The starting design, a helical minibinder, lay against the serine-protein kinase RsbW (Bacteroidota/Chlorobiota group) with its third and fourth helices. All structures and outcomes here came from prediction, and real binding may differ.

Target: MEKINKIRVSSSTKNLAKLRNFIEKNAIDSGIDDSTINQIIMSVDEACTNIIKHAHKFNENETIDVETKSDKGQFKIILMYKGKGFDPNDLSSPDMKEYFNNFKVGGLGVPIMKKFMNKIEYVRLNSDKNFLTLIKYL

Starting binder: MKTFEKYKKKGVTKKEIAKAFVEALVEELGVPKKEAKKLAKAFFKRYSHLDGDPKFLFQIAHQYLILYEAAR

Here is the predicted structure of the unmutated complex.
Amino acid sequence: MEKINKIRVSSSTKNLAKLRNFIEKNAIDSGIDDSTINQIIMSVDEACTNIIKHAHKFNENETIDVETKSDKGQFKIILMYKGKGFDPNDLSSPDMKEYFNNFKVGGLGVPIMKKFMNKIEYVRLNSDKNFLTLIKYL
Amino acid sequence: MKTFEKYKKKGVTKKEIAKAFVEALVEELGVPKKEAKKLAKAFFKRYSHLDGDPKFLFQIAHQYLILYEAAR
Repeated sequence: MEKINKIRVSSSTKNLAKLRNFIEKNAIDSGIDDSTINQIIMSVDEACTNIIKHAHKFNENETIDVETKSDKGQFKIILMYKGKGFDPNDLSSPDMKEYFNNFKVGGLGVPIMKKFMNKIEYVRLNSDKNFLTLIKYL
Repeated sequence: MKTFEKYKKKGVTKKEIAKAFVEALVEELGVPKKEAKKLAKAFFKRYSHLDGDPKFLFQIAHQYLILYEAAR
């Protein structure tokens, strides 16, 4: 079966709906249930919002490349972007309490990604290229 | 959340989502009304990029309340 598993979106929150639809279609094609799809989409939305705000500083000339992979009981979403990187795994257990306090002022952020995704991998190459992989076990 | 089941219909609006969000906090989670409104204001400001996608905004609001209940 031919599947479109890669998409490039400009760094704008206006393009997140297109990305959510892309993720949803690929997750459905992989046999993933609605509740799990919502968790995946929420996590991707938070990750991309973080990239748009912090790495790209709302510069719509920047892009985010997204690839999905489904094999061996896993569904992976790979986000590639340039600029300032952010490793969600650098947060400690006390930071979860602080993130909920900040939520009362600002938002959910990284805690949602860590709550919903089974594994998060981050790789930085050539001081400028970032790969953030969100992994859901099926 | 029983409160969100009342609004489980096609064409849910942001206004209805916000009402359901505050009602769930107050009636189901025991949050004082003043604090529930403050939390709702912060939540919908954070997710304002979803104002054009109310179906997804409804789903995120529901998941947030589940996370909030689990974390308190």

On binder helix 3, Leu39 and Phe43 met Phe103 in a target loop, while Arg46, Tyr47 and His49 engaged the target's acidic Asp45 and Glu46. Binder Asp53, in the following loop, paired with target Arg20. Helix 4 then ran across target Ile41 and Met42 towards Phe116 and Phe100.

## Variant 1: position 59

The edit p.Gln59Arg replaced a helix 4 glutamine that only grazed target Asn38. It came out far ahead in the prediction and became the current lead. Arginine formed a salt bridge with target Glu24 and both hydrogen-bonded to and packed against Asn38, probably because it offered the reach and charge glutamine lacked. Binder Glu35 and Lys38 also picked up target Phe103, and binder Lys45 met target Val105.

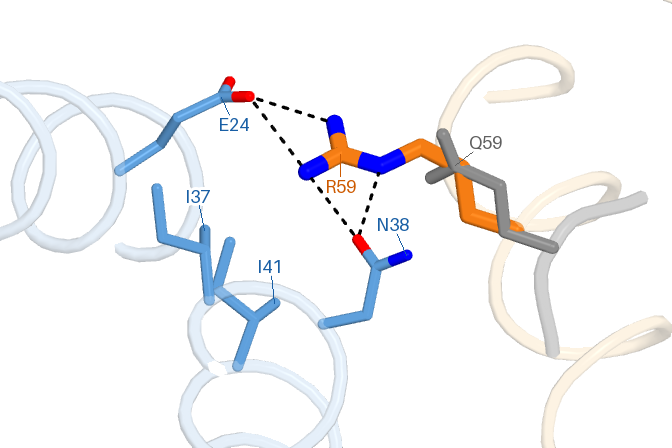
The edit p.Gln59Arg near target Glu24 and Asn38, with the old side chain gray, the new one orange and target residues blue. The close-ups each come from a single predicted structure, whose polar contacts are dashed; a bond that most other predictions lack is treated as absent in the text.

## Variant 2: position 49

In helix 3, p.His49Tyr changed a residue that rested on target Thr13 and hydrogen-bonded to Asp45. The predicted loss was large, and the edit was dropped. Tyrosine kept the bond to Asp45 but left Thr13, and contacts shifted along the target's Phe103 loop. The larger ring may have displaced the helix.

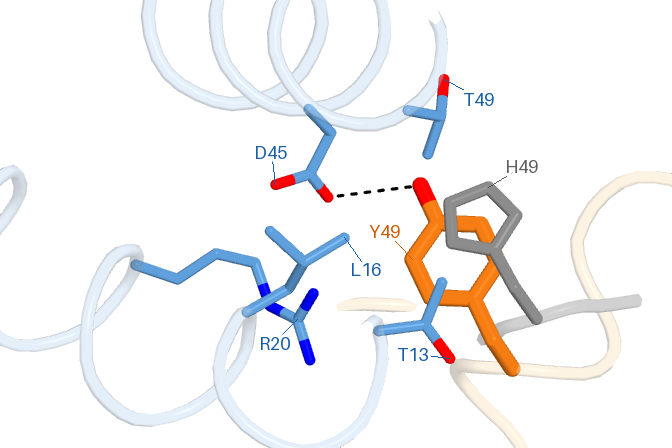
The edit p.His49Tyr beside target Thr13, Asp45 and Thr49.

## Variant 3: position 60

Ile60, on helix 4, packed against target Met42 before p.Ile60Leu. This variant underperformed badly in silico and was set aside. Leucine still touched Met42, although binder Arg46 lost a hydrogen bond to the backbone of target Val105. The contacts hardly explain so large an effect; isoleucine's branching near the backbone may have mattered.

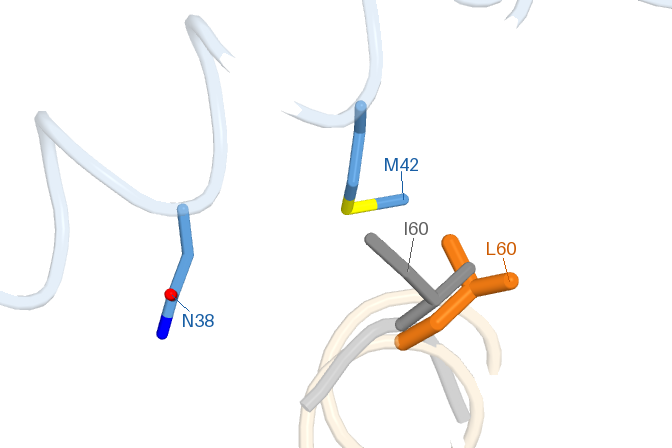
The edit p.Ile60Leu with target Asn38 and Met42.

## Variant 4: position 71

Near the end of helix 4, p.Ala71Gly removed a methyl group lying on target Met96 and Phe100. The variant was predicted to bind much worse, so alanine stayed. Glycine merely brushed target Asp95 and Lys97. It probably both gave up hydrophobic packing and loosened the helix end.

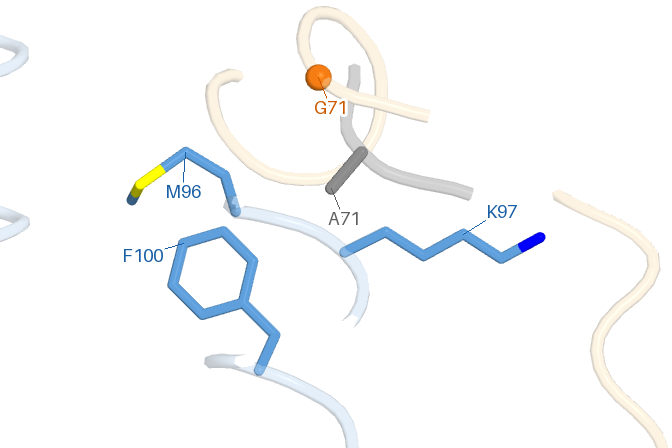
The edit p.Ala71Gly near target Met96, Lys97 and Phe100.

## Variant 5: positions 38 and 39

The edits p.Lys38Leu and p.Leu39Asn altered helix 3 neighbours that both touched target Phe103. Together they came out behind in the prediction, and neither was kept. Leu38 found no stable partner, and Asn39 only skimmed target Phe100. Losing nonpolar cover for Phe103 was a plausible cause, though the two edits could not be separated.

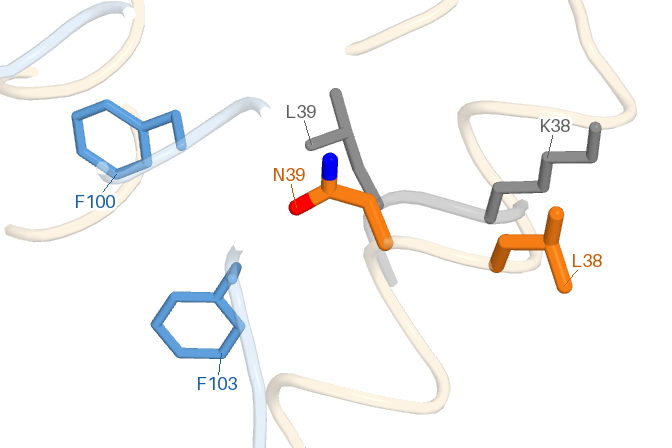
The edits p.Lys38Leu and p.Leu39Asn by target Phe100 and Phe103.

## Variant 6: positions 35 and 63

Here p.Glu35Ile, at a helix 3 contact with target Phe103, accompanied p.Gln63Tyr, at a helix 4 contact with target Asn38 and Met42. The pair brought a large predicted loss and was discarded. Ile35 stayed on Phe103, while Tyr63 retained only Met42, and other helix 3 contacts with the target loop fell away. Tyrosine may have been too bulky, but either edit could have been responsible.

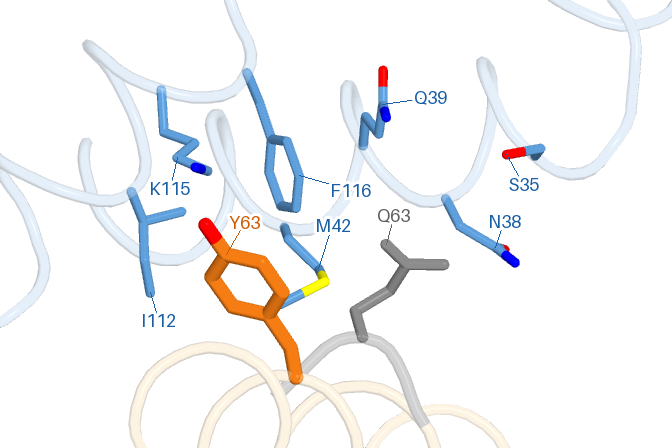
The edit p.Gln63Tyr among target Asn38, Gln39, Met42 and Phe116.

## Variant 7: position 56

The edit p.Phe56Trp enlarged a helix 4 ring that sat on target Arg20 and Ile41. It outperformed the current lead in silico and took its place. Tryptophan kept both partners and added target Glu24 and Asn38, while binder Lys55 gained a salt bridge to Glu24. The broader indole presumably covered this mixed polar and nonpolar surface more fully.

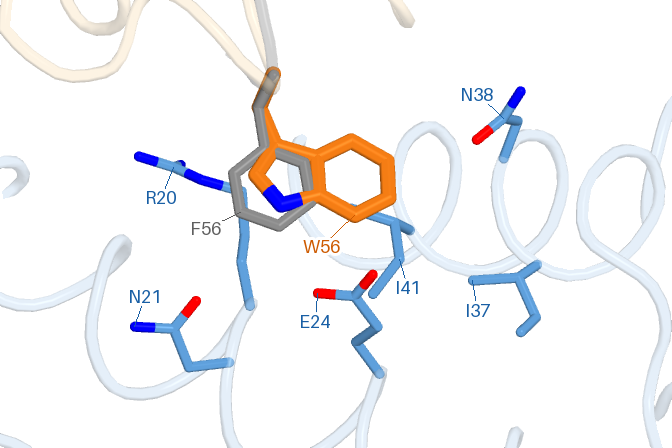
The edit p.Phe56Trp against target Arg20, Glu24, Asn38 and Ile41.

## Variant 8: position 70

Ala70, on helix 4, had no consistent target contact when p.Ala70Glu was tried. The prediction was essentially unchanged, and the edit was not adopted. Glutamate did form a salt bridge with target Lys115, but a pair at the rim may barely repay the water it displaces.

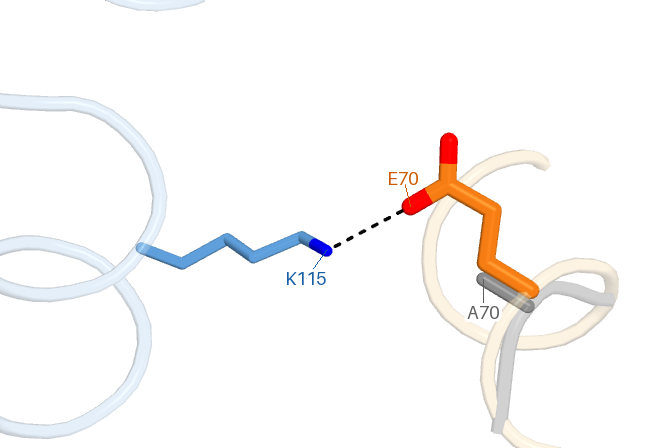
The edit p.Ala70Glu with target Lys115.

## Variant 9: position 47

With p.Tyr47Ala, helix 3 gave up a ring that packed on and hydrogen-bonded to target Glu46. The variant was predicted to bind worse, so tyrosine remained. Alanine made no lasting target contact, and binder Lys45 and Arg46 lost interactions with target Val105. Tyrosine seemed both to satisfy the carboxylate and to help seat the helix.

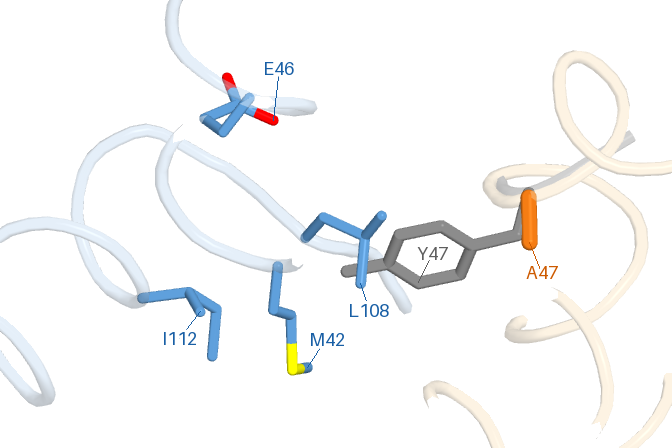
The edit p.Tyr47Ala near target Met42, Glu46 and Leu108.

## Variant 10: positions 23 and 56

This variant combined p.Glu23Lys, on helix 2 and without a regular target partner, with p.Trp56Arg, at the ring covering target Arg20, Glu24, Asn38 and Ile41. It fell far behind in the prediction and was rejected. No reliable pose emerged, so new contacts could not be read. Suspicion fell on the interface edit, although this pair could not establish that.

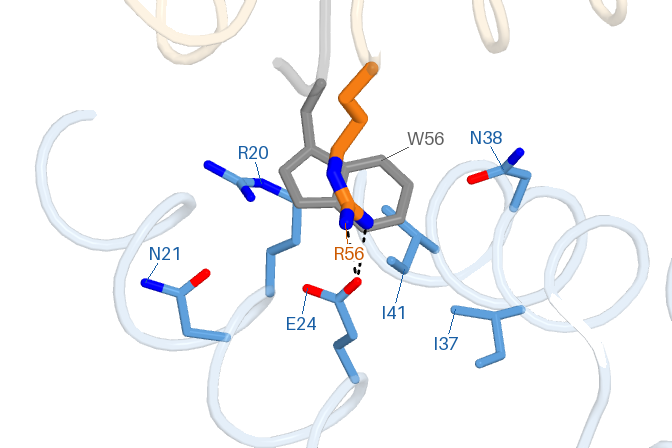
The edit p.Trp56Arg with target Arg20, Glu24, Asn38 and Ile41.

## Variant 11: position 38

The edit p.Lys38Met removed the charge from a helix 3 side chain lying on target Phe103. It finished about level in silico, and lysine was retained. Methionine made the same contact, suggesting that the ring used lysine's hydrocarbon stem more than its amine.

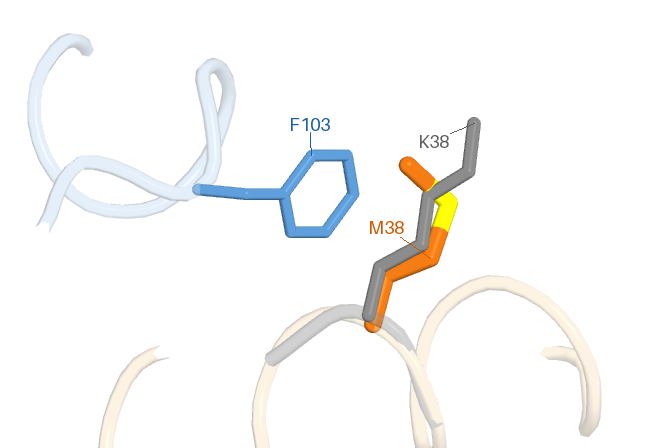
The edit p.Lys38Met beside target Phe103.

## Variant 12: position 71

Next, p.Ala71Glu lengthened the helix 4 residue touching target Met96 and Phe100. There was no clear predicted gain or loss, so the current lead stood. Glutamate preserved both contacts and formed a salt bridge with target Lys115, while binder Arg46 lost touch with target Val105. Set beside glycine, this suggested that the position needed a helix-friendly side chain, with charge adding little.

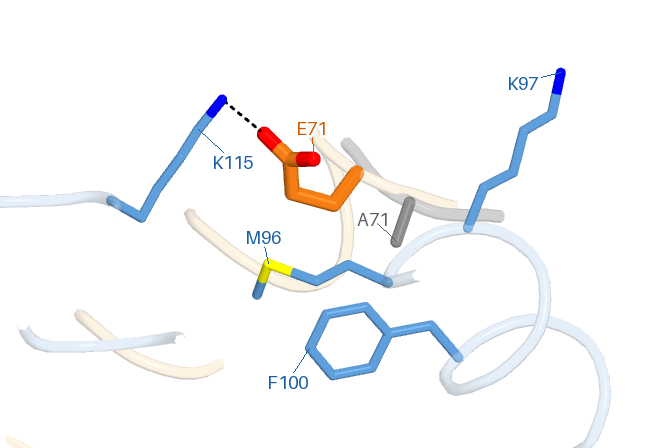
The edit p.Ala71Glu among target Met96, Phe100 and Lys115.

## Variant 13: positions 59 and 60

On helix 4, p.Arg59Met and p.Ile60Met replaced the arginine engaging target Glu24 and Asn38 and the isoleucine on target Met42. The combination was predicted to bind far worse and was not carried forward. Met59 still touched Asn38 but could not form the salt bridge; Met60 touched Met42 and target Asp45. Earlier variants had pointed to both original residues as important, so either edit could have contributed.

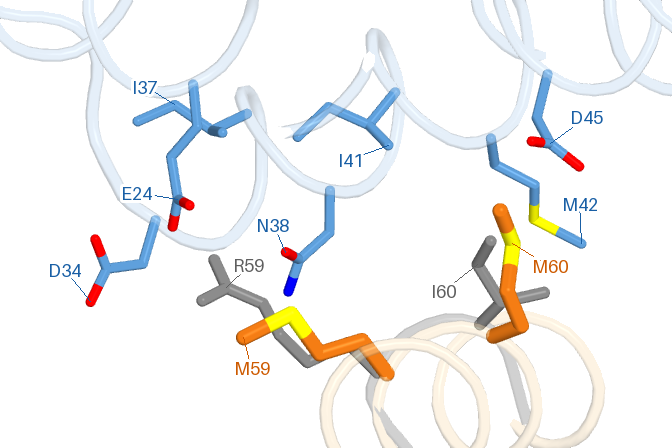
The edits p.Arg59Met and p.Ile60Met near target Glu24, Asn38, Met42 and Asp45.

## Variant 14: position 45

Binder Lys45, on helix 3, leaned against target Val105 before p.Lys45Gln. Predicted binding hardly moved, and the edit was left out. Glutamine packed on the same valine, so the positive charge appeared dispensable.

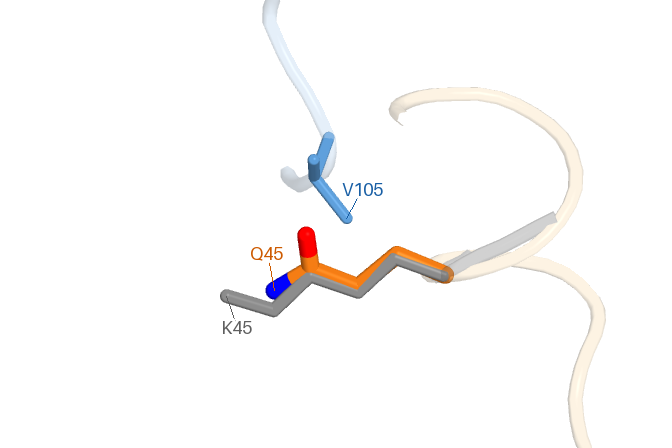
The edit p.Lys45Gln next to target Val105.

## Variant 15: positions 12 and 63

The edit p.Val12Leu, in a binder loop with no steady hold on the target, came with p.Gln63Leu, at the helix 4 contact with target Asn38 and Met42. The result was a predicted gain, and both entered the current lead. Leu12 remained off the interface, whereas Leu63 kept the old partners and added target Gln39 and Phe116. A compact hydrophobic side chain plausibly suited the Met42 and Phe116 surface, though neither edit was tested alone.

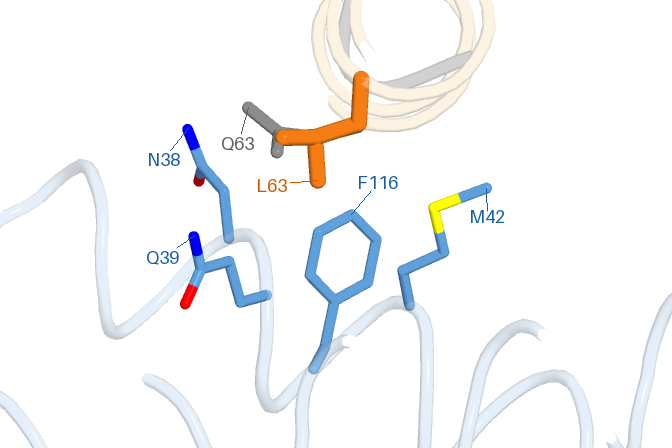
The edit p.Gln63Leu with target Asn38, Gln39, Met42 and Phe116.

## Variant 16: positions 49 and 59

The edits p.His49Pro and p.Arg59Gln changed the histidine touching target Thr13, Asp45 and Thr49 and the arginine engaging target Glu24 and Asn38. The variant underperformed heavily in silico and was abandoned. Its placement was too uncertain to assign contacts. Proline could have distorted helix 3, and glutamine reversed an earlier gain, but their shares were unknown.

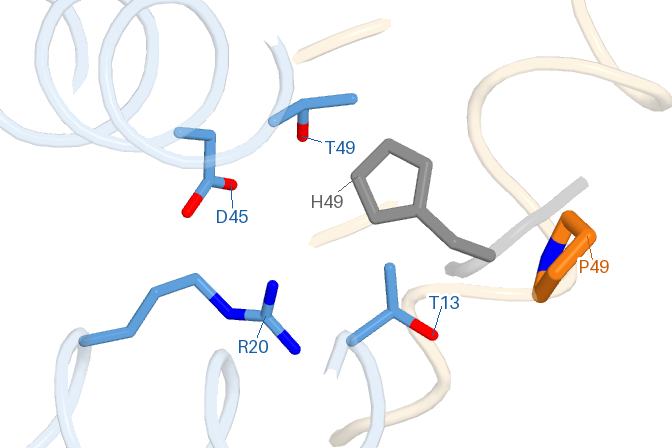
The edit p.His49Pro near target Thr13, Asp45 and Thr49.

## Variant 17: position 50

With p.Leu50Asp, an acid replaced a helix 3 leucine that only brushed target Arg20 and Asp45. A large predicted loss kept it out of the current lead. Aspartate touched target Lys14 instead, and binder Lys38, Ala42 and Lys45 left the target loop, suggesting a shifted pose. Leucine may have supported the binder's own packing, and a charge near Asp45 could have added repulsion.

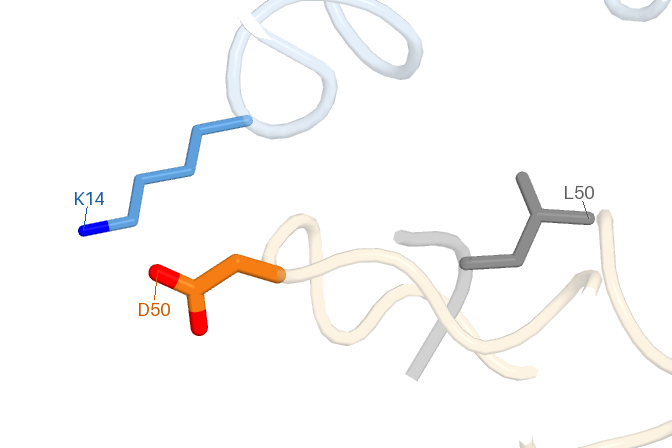
The edit p.Leu50Asp with target Lys14, the old binder superposed on the new pose.

## Variant 18: position 56

This time p.Trp56Arg was made alone, replacing the ring on target Arg20, Glu24, Asn38 and Ile41. It came out far behind in the prediction, and tryptophan stayed. Again no dependable pose was found, so this edit alone could account for the result of variant 10. Arginine presumably lost the ring's packing while bringing a like charge close to Arg20.

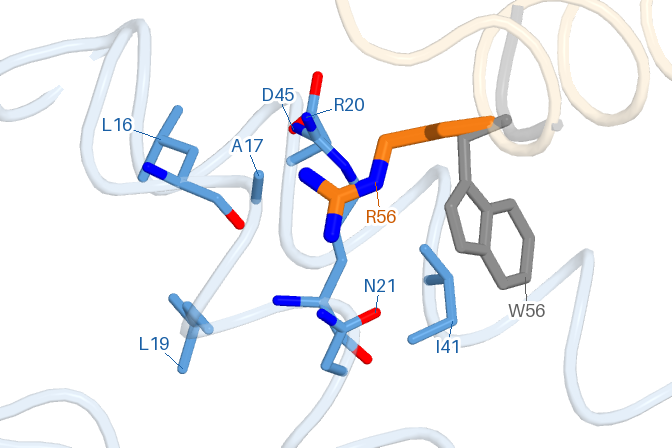
The edit p.Trp56Arg near target Arg20, Ile41 and Asp45, the variant superposed on the earlier design's pose.

## Variant 19: position 50

The edit p.Leu50Gln put a neutral polar residue where leucine had lightly touched target Arg20 and Asp45. It was predicted to bind much worse and was not kept. Glutamine packed on target Leu16, and binder Arg46 moved its hydrogen bond from the backbone of target Val105 to that of Gly107. Charge alone therefore could not explain this position's sensitivity; leucine's hydrophobic bulk was the likelier requirement.

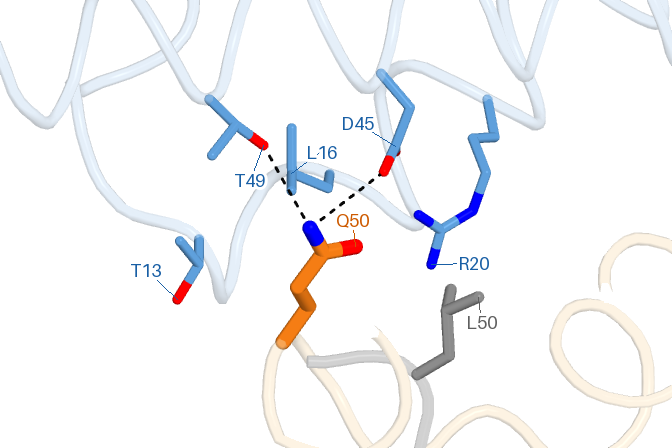
The edit p.Leu50Gln near target Leu16, Arg20 and Asp45, the old binder superposed on the new pose.

## The resulting design

Variant 15 was the best overall, carrying p.Val12Leu, p.Phe56Trp, p.Gln59Arg and p.Gln63Leu. It far outperformed the starting design in silico, with a confidently modelled interface.

Final binder: MKTFEKYKKKGLTKKEIAKAFVEALVEELGVPKKEAKKLAKAFFKRYSHLDGDPKWLFRIAHLYLILYEAAR

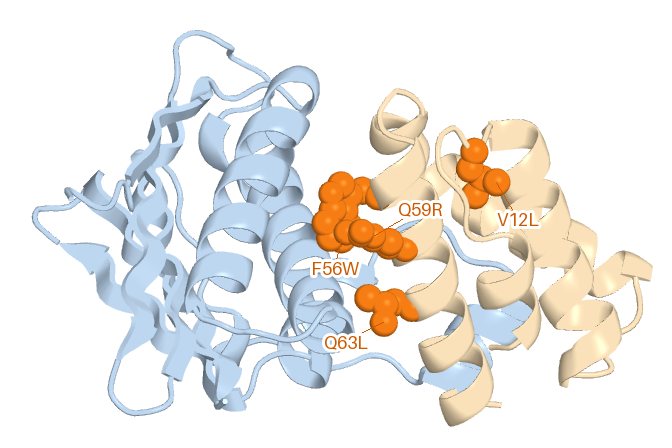
The final complex, with the target pale blue, the binder pale orange and side chains differing from the start as orange spheres.

## What the target wants

On binder helix 4, the predictions favored a broad aromatic at 56 over target Arg20 and Ile41, and arginine at 59 to reach target Glu24. They preferred isoleucine at 60 against target Met42 and, less certainly, leucine at 63 towards target Phe116. Position 71 suited a helix-forming side chain able to pack on target Met96 and Phe100.

On helix 3, they favored keeping Tyr47 and His49 as hydrogen-bonding partners for target Glu46 and Asp45, along with nonpolar cover for target Phe103 and leucine at 50, despite its slight contact. Every lead also retained the salt bridge residues Arg46 and Asp53, though neither was tested. Binder positions 38 and 45 tolerated uncharged replacements that preserved their packing.

Extra salt bridges to target Lys115 brought no predicted benefit. The changes to avoid, by these predictions, were arginine at 56, polar residues at 50, tyrosine at 49, alanine at 47, glycine at 71 and even the conservative leucine at 60.